# Antibody substitutions at an interface with profilin

The target is profilin from Schizosaccharomyces pombe: MSWQAYVDTSLLGTGKIDRAAIVSRAGDSVWAASAGFNLSPQEIQGLAAGFQDPPSMFGTGIILAGQKYITIRAEGRSIYGKLQKEGIICVATKLCILVSHYPETTLPGEAAKITEALADYLVGVGY

The starting antibody Fv has heavy (HC) and light (LC) chains, each numbered sequentially: VH: QVQLVQSGAEVKKPGSSVKVSCKASGYTFSTRIIHWVRQAPGQGLEWMGIIVPRSGSTYYNQRFKGRVTITADESTSTAYMELSSLRSEDTAVYYCARSDGMDLRLGYWGQGTLVTVSS VL: DIVMTQTPLSLSVTPGQPASISCRSSQSLLDGGIMSFLHWYLQKPGQSPQLLIYKISDRASGVPDRFSGSGSGTDFTLKISRVEAEDVGVYYCMQASPDLSTFGQGTKLEIK

Structure prediction before any mutation:
């Protein structure tokens, strides 16, 4: 229930993230997503697999909501991609993956900071 | 400089509705959440709900569900709170406040709008 | 829903003396499922509330260092090391979560 509120309030409500989702760490379900940010089963499975083998993401890119992002970081719990001046921030926790899209008006580091902070909080409360 | 300026005091009869406005300035309106909080005379603060202006999403305190509607008009940088089916217990000062989305701290508050419900 | 309970509801303090206000949540804010933040506000007589402490212990801009916050789980405390006349007002704790925020009942601070 409150997962949609995390997307709406904690990510979109910052004004720096324009599309967002929370998916299971296993990549088998979408817990919440912003309107129109449609992540396919194949896309979330591929993202979850990326966290199992981060170097592979540099070869395949990050494919989410029908868009391919060039991987600029893939290590540990963090996989970041860019498409021109927009980008995607993916951060894994114990039980879920946070997915944030930022528009060109948002600095990539700012989007990463917001998404990583929510991940830190979720880890701290057991997710 | 961030400011939230609210509409003036209102006197209403029971059973009617009131719509309070909150005009924001000093920042890009769509980038922050607007909260509504009320305070009955001599009483504490009571959170009513929020609007996320970028998406139009709203979340309400269950105590007000069905009677409160929060809206936003980005073209005028104004949020609105409408409370219907007014009762004398709804007499209160109504505040709007802006939060930064992540930790939802209310750093900026409007001046408050007194709504008096009396027969 | 999370209920926030403040104690005491009223506090009378000699200037220069410390004050302590407790806020207890009905559910843990730091473990067990729901992202919730804890903030403190001061409402001076005749004014809108103002942010005092956020995220348990961080002081808002312009807030003197005689104010401090602490706590975890269900128990949170606001301390004023040396109360001054300008500290008079009602103090509120608030839990803030993405879909619901809840205030405590308030603690009125007065000067003896």
């Amino acid at each position: 229930m409150s997962w949609q509120a995390y997307v709406d309030t904690s990510l979109l409500g910052t004004g720096k993230i324009d599309r967002a989702a929370i998916v299971s760490r296993a990549g088998d379900s979408v817990w919440a997503a912003s309107a129109g940010f449609n992540l396919s089963p194949q896309e979330i499975q591929g993202l979850a697999a990326g966290f199992q083998d981060p170097p592979s993401m540099f070869g395949t890119g990050i494919i989410l909501a029908g868009q391919k992002y060039i991987t600029i970081r893939a290590e540990g719990r963090s996989i970041y991609g860019k498409l021109q001046k927009e980008g995607i921030i993916c951060v894994a926790t114990k039980l879920c993956i946070l997915v944030s899209h930022y528009p060109e008006t948002t600095l990539p580091g700012e989007a990463a900071k917001i998404t990583e902070a929510l991940a830190d909080y979720l880890v701290g409360v057991g997710y | 400089q961030v400011q939230l300026v609210q509409s003036g005091a209102e006197v209403k009869k029971p059973g009617s509705s009131v719509k309070v406005s909150c005009k924001a300035s000093g920042y890009t309106f769509s980038t922050r959440i607007i909260h509504w909080v009320r305070q009955a005379p001599g009483q504490g603060l009571e959170w009513m709900g929020i609007i996320v202006p970028r998406s139009g999403s709203t979340y309400y305190n269950q105590r007000f569900k069905g009677r409160v509607t929060i809206t936003a008009d980005e073209s005028t940088s104004t949020a609105y709170m409408e409370l219907s089916s007014l009762r004398s217990e709804d007499t209160a000062v109504y505040y709007c406040a802006r939060s930064d989305g992540m930790d939802l701290r209310l750093g900026y508050w409007g001046q408050g709008t007194l709504v008096t419900v009396s027969s | 829903d999370i209920v926030m309970t403040q104690t005491p509801l009223s506090l009378s303090v000699t200037p220069g003396q410390p004050a302590s206000i407790s806020c207890r949540s009905s559910q843990s804010l730091l473990d067990g499922g729901i992202m919730s933040f804890l903030h403190w506000y001061l409402q001076k007589p005749g004014q809108s509330p103002q942010l005092l402490i956020y995220k348990i212990s961080d002081r808002a801009s312009g807030v003197p260092d005689r104010f401090s916050g602490s706590g975890s789980g269900t128990d949170f405390t606001l301390k004023i090391s040396r109360v001054e006349a300008e500290d008079v007002g009602v103090y509120y704790c608030m839990q803030a979560s993405p879909d619901l925020s809840t205030f405590g009942q308030g603690t009125k601070l007065e000067i003896k």

All structures and binding outcomes here come from computed models of the complex, not from measurements.

## The HC loops and LC M35

Variant 1. What does HC T31Q/Y59I do to the starting design, the first parent sequence?

Result: Predicted affinity is far lower. In the parent, HC T31 rests against target G15, while HC Y59 lies against target A5 and D8 and hydrogen-bonds to D8. The variant cannot be placed reliably. Losing the tyrosine's ring and hydroxyl is a plausible cause, but neither substitution is tested alone.

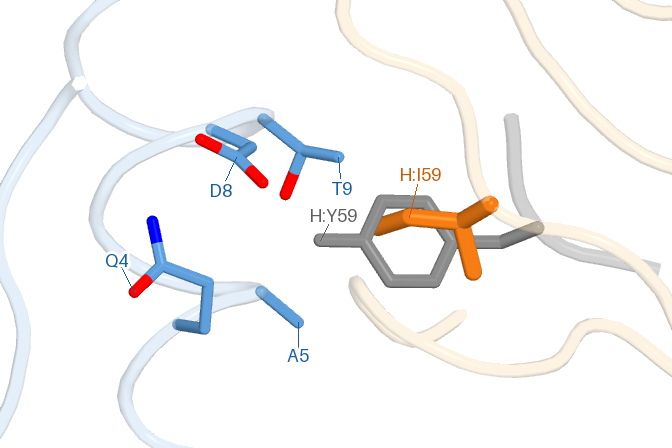
HC Y59I near target A5, D8 and T9, with the old side chain gray, the new one orange and target residues blue. The close-ups each come from a single predicted structure, whose polar contacts are dashed; the discussion ignores those that don't recur across predictions.

Variant 2. How does HC I33L compare with the parent sequence?

Result: The two are about level by the score, so the parent stays. Leucine, like its isomer, touches target T9 and G13. The pose shifts: HC T31 and R54 leave target G15, while HC R32 settles against T14 and G15, close to the like charge of target K16.

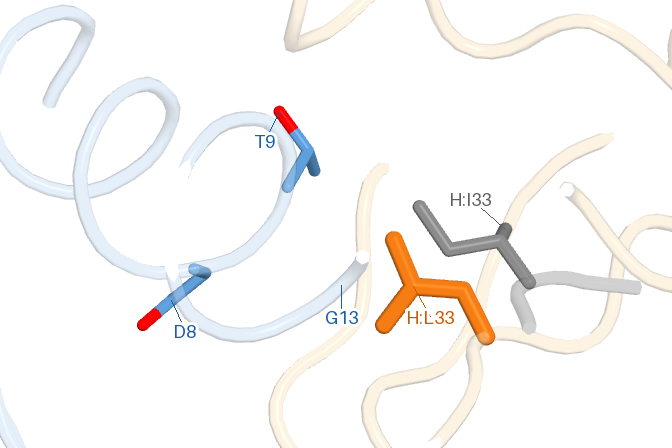
HC I33L beside target D8, T9 and G13.

Variant 3. What follows from HC M102D/LC M35I?

Result: The pair is far inferior by the score. HC M102 originally contacts target S10, A117 and L118, and LC M35 contacts Y6, L118 and Y121. No dependable pose emerges for the variant. A charged aspartate probably suits the largely nonpolar patch poorly, although the LC substitution may also contribute.

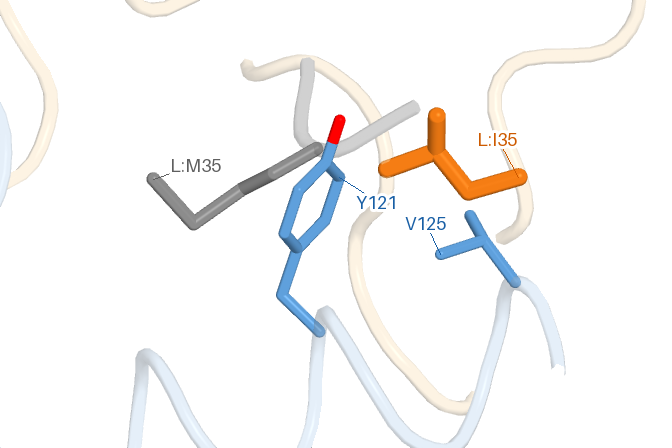
LC M35I near target Y121 and V125, with the old binder laid onto the new pose.

Variant 4. How does HC I33N/M102I fare?

Result: Predicted affinity is higher, and this becomes the parent sequence. HC N33 trades packing against target T9 and G13 for a hydrogen bond to the T9 backbone. HC I102 keeps methionine's partners, and LC M35 gains target W3. The amide's new bond may explain the gain, but the two substitutions are not separated.

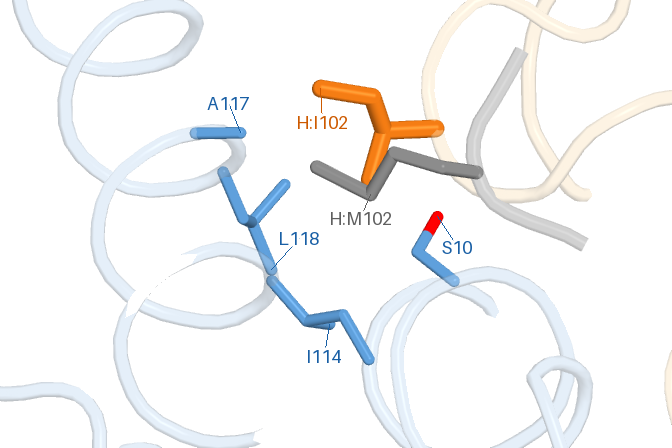
HC M102I beside target S10, I114, A117 and L118.

## The LC loops at the target's termini

Variant 5. What is the effect of LC M35P?

Result: It is inferior by the score and is dropped. In this parent, LC M35 reaches target M1, W3, Y6, Y121, L122, V125 and Y127, and its backbone hydrogen-bonds to Y6 and Y121. The variant's placement is uncertain. Proline is short and constrains the backbone, so it probably fits this aromatic-rich cluster less well.

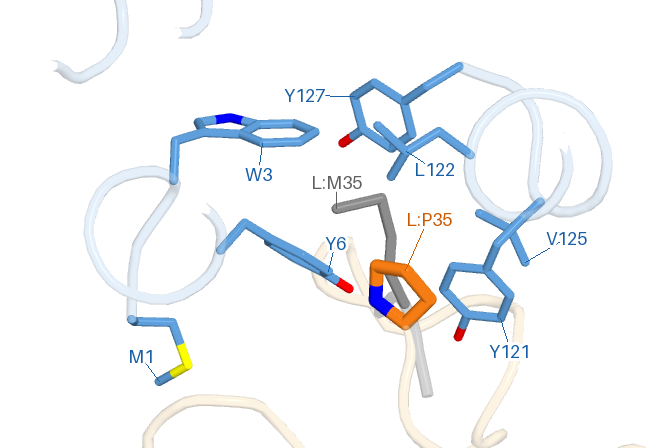
LC M35P among target W3, Y6, Y121, V125 and Y127.

Variant 6. What happens with LC D99E?

Result: Predicted affinity is lower, so aspartate stays. The longer glutamate keeps the hydrogen bond to the target S2 backbone but leans on S2 instead of A5. Elsewhere, HC I102 loses target L118, and HC R54 moves from G15 to I17 and D18. The extra length may disturb how the antibody sits.

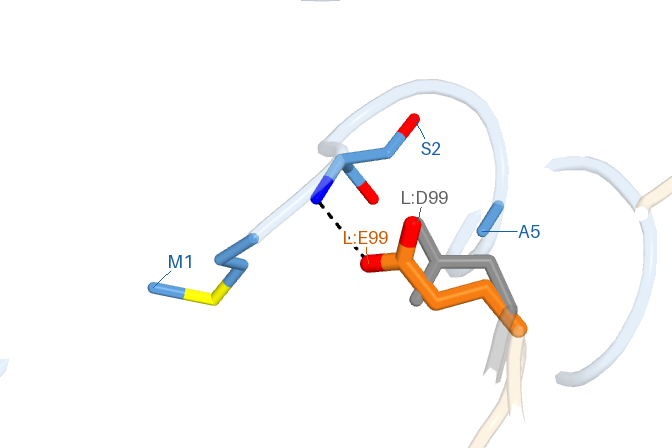
LC D99E beside target M1, S2 and A5.

## CDR-H1 and CDR-L1

Variant 7. Does HC T31S/R32Y alter the prediction?

Result: Predicted affinity is about the same, and the parent is retained. Both original residues only graze the target. HC S31 now forms a backbone-to-backbone hydrogen bond with target G15, and HC Y32 lies against T14. However, HC R54 loses G15 and LC M35 loses W3, so gains and losses may cancel.

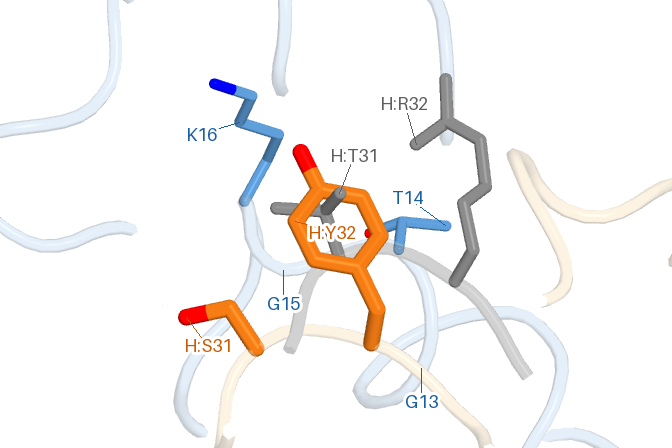
HC T31S/R32Y near target G13, T14, G15 and K16.

Variant 8. Where does LC L30V/S36T stand?

Result: It roughly ties with the parent by the score and is not kept. Leucine and valine alike only brush target V125. LC position 36 bonds to target Y121 through its backbone, which may be why either serine or threonine serves.

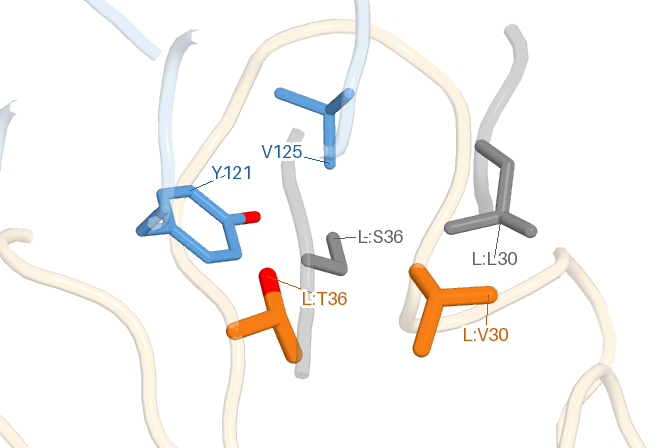
LC L30V/S36T beside target Y121 and V125.

Variant 9. What about LC G33N/S36T?

Result: Predicted affinity is essentially unchanged, and the parent stays. Glycine has no steady contact, whereas LC N33 touches target M1 and Y127 and bonds through its backbone to Y6 and Y127. LC T36 keeps the Y121 bond. Nearby LC M35 loses W3, V125 and its own Y121 bond, suggesting that contacts are merely redistributed.

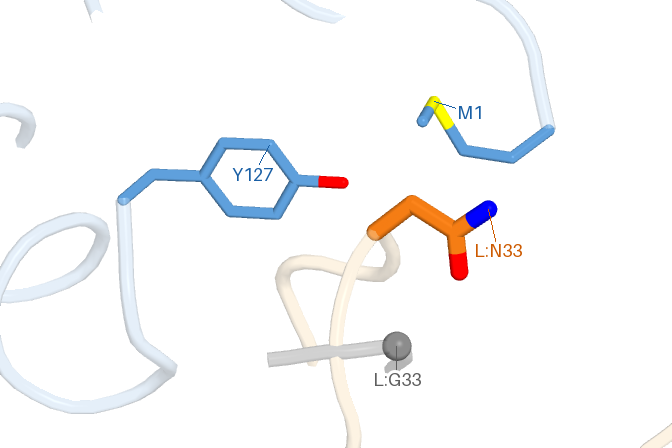
LC G33N near target M1 and Y127, with the old binder laid onto the new pose.

## CDR-H3 and the target's helices

Variant 10. What does HC G101H/I102L do?

Result: The pair is superior by the score and enters the parent sequence. HC G101 has no stable partner, but histidine lies against target S10 and T14, with a backbone hydrogen bond to S10. HC L102 keeps A117 and L118 while giving up S10. Filling the space beside glycine probably helps, though leucine's share is unknown.

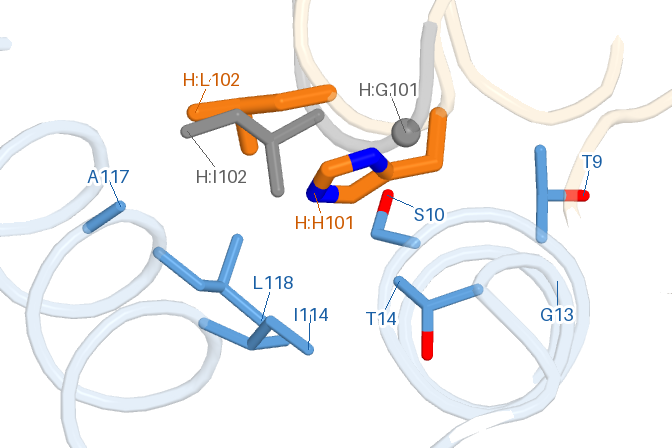
HC G101H/I102L among target S10, T14, A117 and L118.

Variant 11. How does HC H101W/LC F37L compare?

Result: Predicted affinity is lower, and the parent stands. The pose shifts, leaving HC W101 without histidine's contacts or any steady replacement. LC L37 scarcely reaches target Y121, against which phenylalanine packs, and HC N33 loses its bond to target T9. This variant alone cannot show which substitution is responsible.

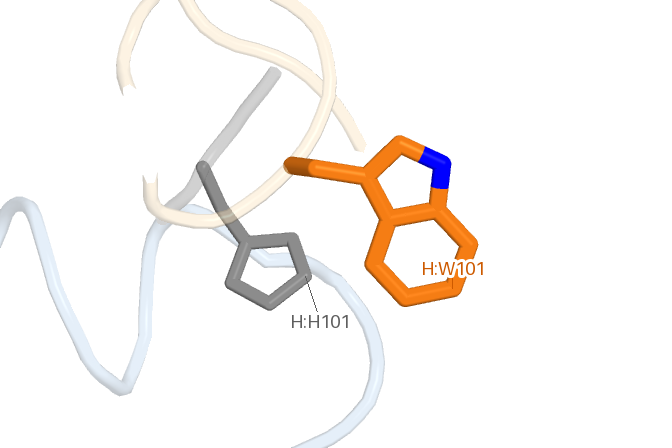
HC H101W, with the old binder laid onto the new pose and no target residue drawn.

Variant 12. What does HC H101W do alone?

Result: Predicted affinity is far higher, making this the parent sequence. Tryptophan lacks histidine's backbone bond but still touches target S10 and T14 and extends to I114 and A117. Its large ring appears to bridge the two helices. The contrast with variant 11 implicates LC F37L there, suggesting that aromatic packing against target Y121 helps hold the pose.

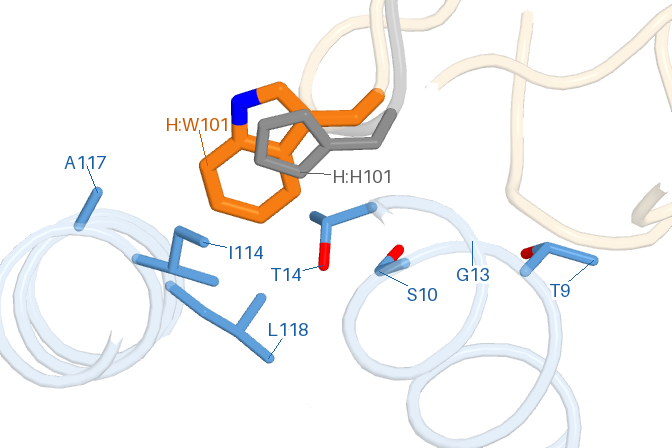
HC H101W among target S10, T14, I114 and A117.

## Around target Y6 and T9

Variant 13. What comes of HC R54V/LC M35I?

Result: By the score it is inferior, so neither substitution is kept. HC position 54 makes only glancing contact before and after. LC I35 retains most of methionine's partners, exchanging target M1 for Y121, while HC W101 loses its packing against S10. A branched side chain may fit the cluster less well, but the contacts give no clear explanation.

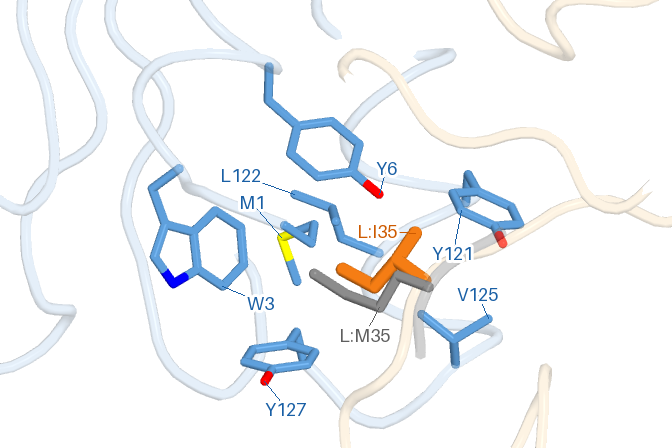
LC M35I among target M1, W3, Y6, Y121 and Y127.

Variant 14. How does HC D103T/LC M35P turn out?

Result: Predicted affinity is much lower, and the pair is set aside. HC position 103 has no steady target contact with either residue. LC P35 keeps the backbone bond to target Y6 and gains Y121, but stops packing against M1, W3 and Y6. That shorter reach agrees with variant 5, although removing the HC charge could matter indirectly.

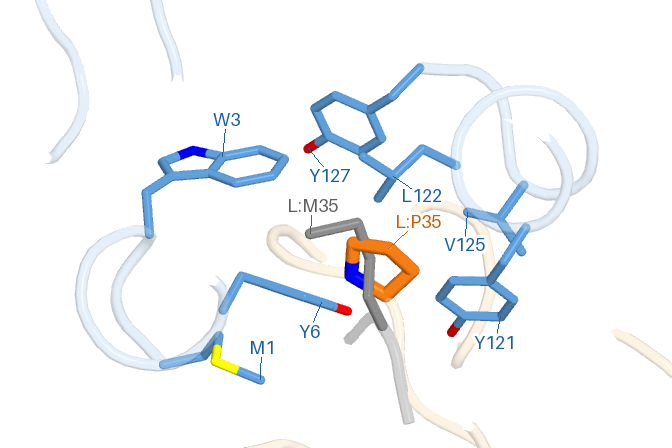
LC M35P among target M1, W3, Y6, Y121 and V125.

Variant 15. What is the effect of HC N33T?

Result: It is far inferior by the score, so asparagine remains. The hydrogen bond to the target T9 backbone disappears, and threonine only skims T9 and G13. HC W101 also loses target S10, T14 and A117 and picks up K113. Threonine may be too short to make a bond that helps keep the tryptophan seated.

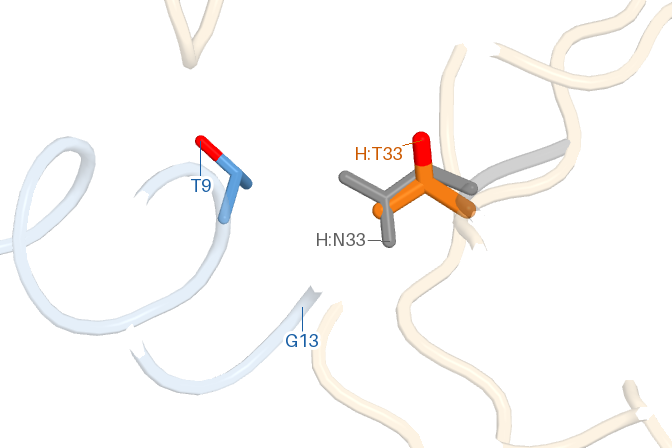
HC N33T beside target T9 and G13.

Variant 16. What happens with HC Y59F/LC P98F?

Result: Predicted affinity is far lower, and the parent is unchanged. HC Y59 contacts target A5, D8 and T9 and hydrogen-bonds to D8. LC P98 sits against A5 and Y6, with a backbone bond to T9. The variant yields no trustworthy pose, so the missing hydroxyl, the bulky replacement for proline, or both could be responsible.

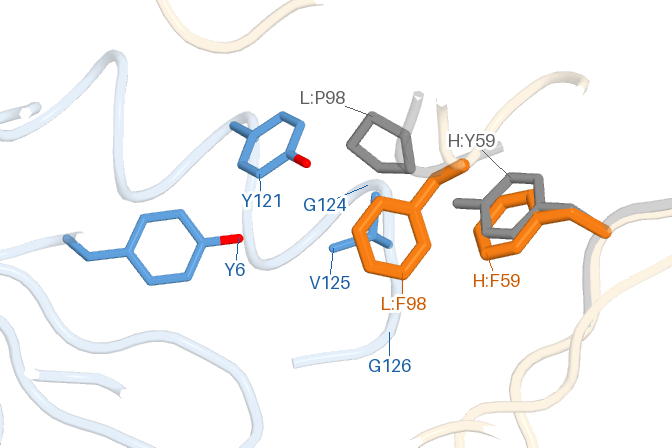
HC Y59F/LC P98F with target Y6, Y121 and V125, the old binder laid onto the new pose.

## The whole interface

Variant 12 is the best design, far superior to the start by the score, with a confidently modelled interface. It carries HC I33N/G101W/M102L and an unchanged LC.

Its sequence is: VH: QVQLVQSGAEVKKPGSSVKVSCKASGYTFSTRNIHWVRQAPGQGLEWMGIIVPRSGSTYYNQRFKGRVTITADESTSTAYMELSSLRSEDTAVYYCARSDWLDLRLGYWGQGTLVTVSS VL: DIVMTQTPLSLSVTPGQPASISCRSSQSLLDGGIMSFLHWYLQKPGQSPQLLIYKISDRASGVPDRFSGSGSGTDFTLKISRVEAEDVGVYYCMQASPDLSTFGQGTKLEIK

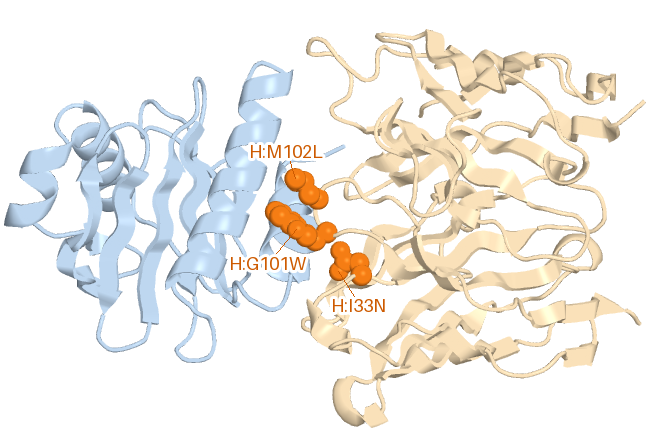
The final complex, with profilin pale blue, the antibody pale orange and side chains that differ from the start as orange spheres.

The predictions favor a binder that spans both profilin helices with nonpolar side chains, supported by a few hydrogen bonds. On the HC, that means a large aromatic at 101 reaching target S10, T14, I114 and A117, and a hydrophobic residue at 102 against A117 and L118. Asparagine at HC 33 bonds to the target T9 backbone, and tyrosine at HC 59 bonds to D8.

On the LC, the models favor flexible methionine at 35 among target W3, Y6 and Y127, phenylalanine at 37 against Y121, and proline at 98 and aspartate at 99 beside A5.

They disfavor HC N33T, LC M35P, LC D99E and, alongside HC W101, LC F37L. A charge at HC 102, isoleucine at LC 35 and replacements for HC Y59 or LC P98 also look risky, though that evidence comes only from paired substitutions. Extra contacts at HC 31 and 32 or LC 33 bring no predicted gain when existing ones are lost in exchange.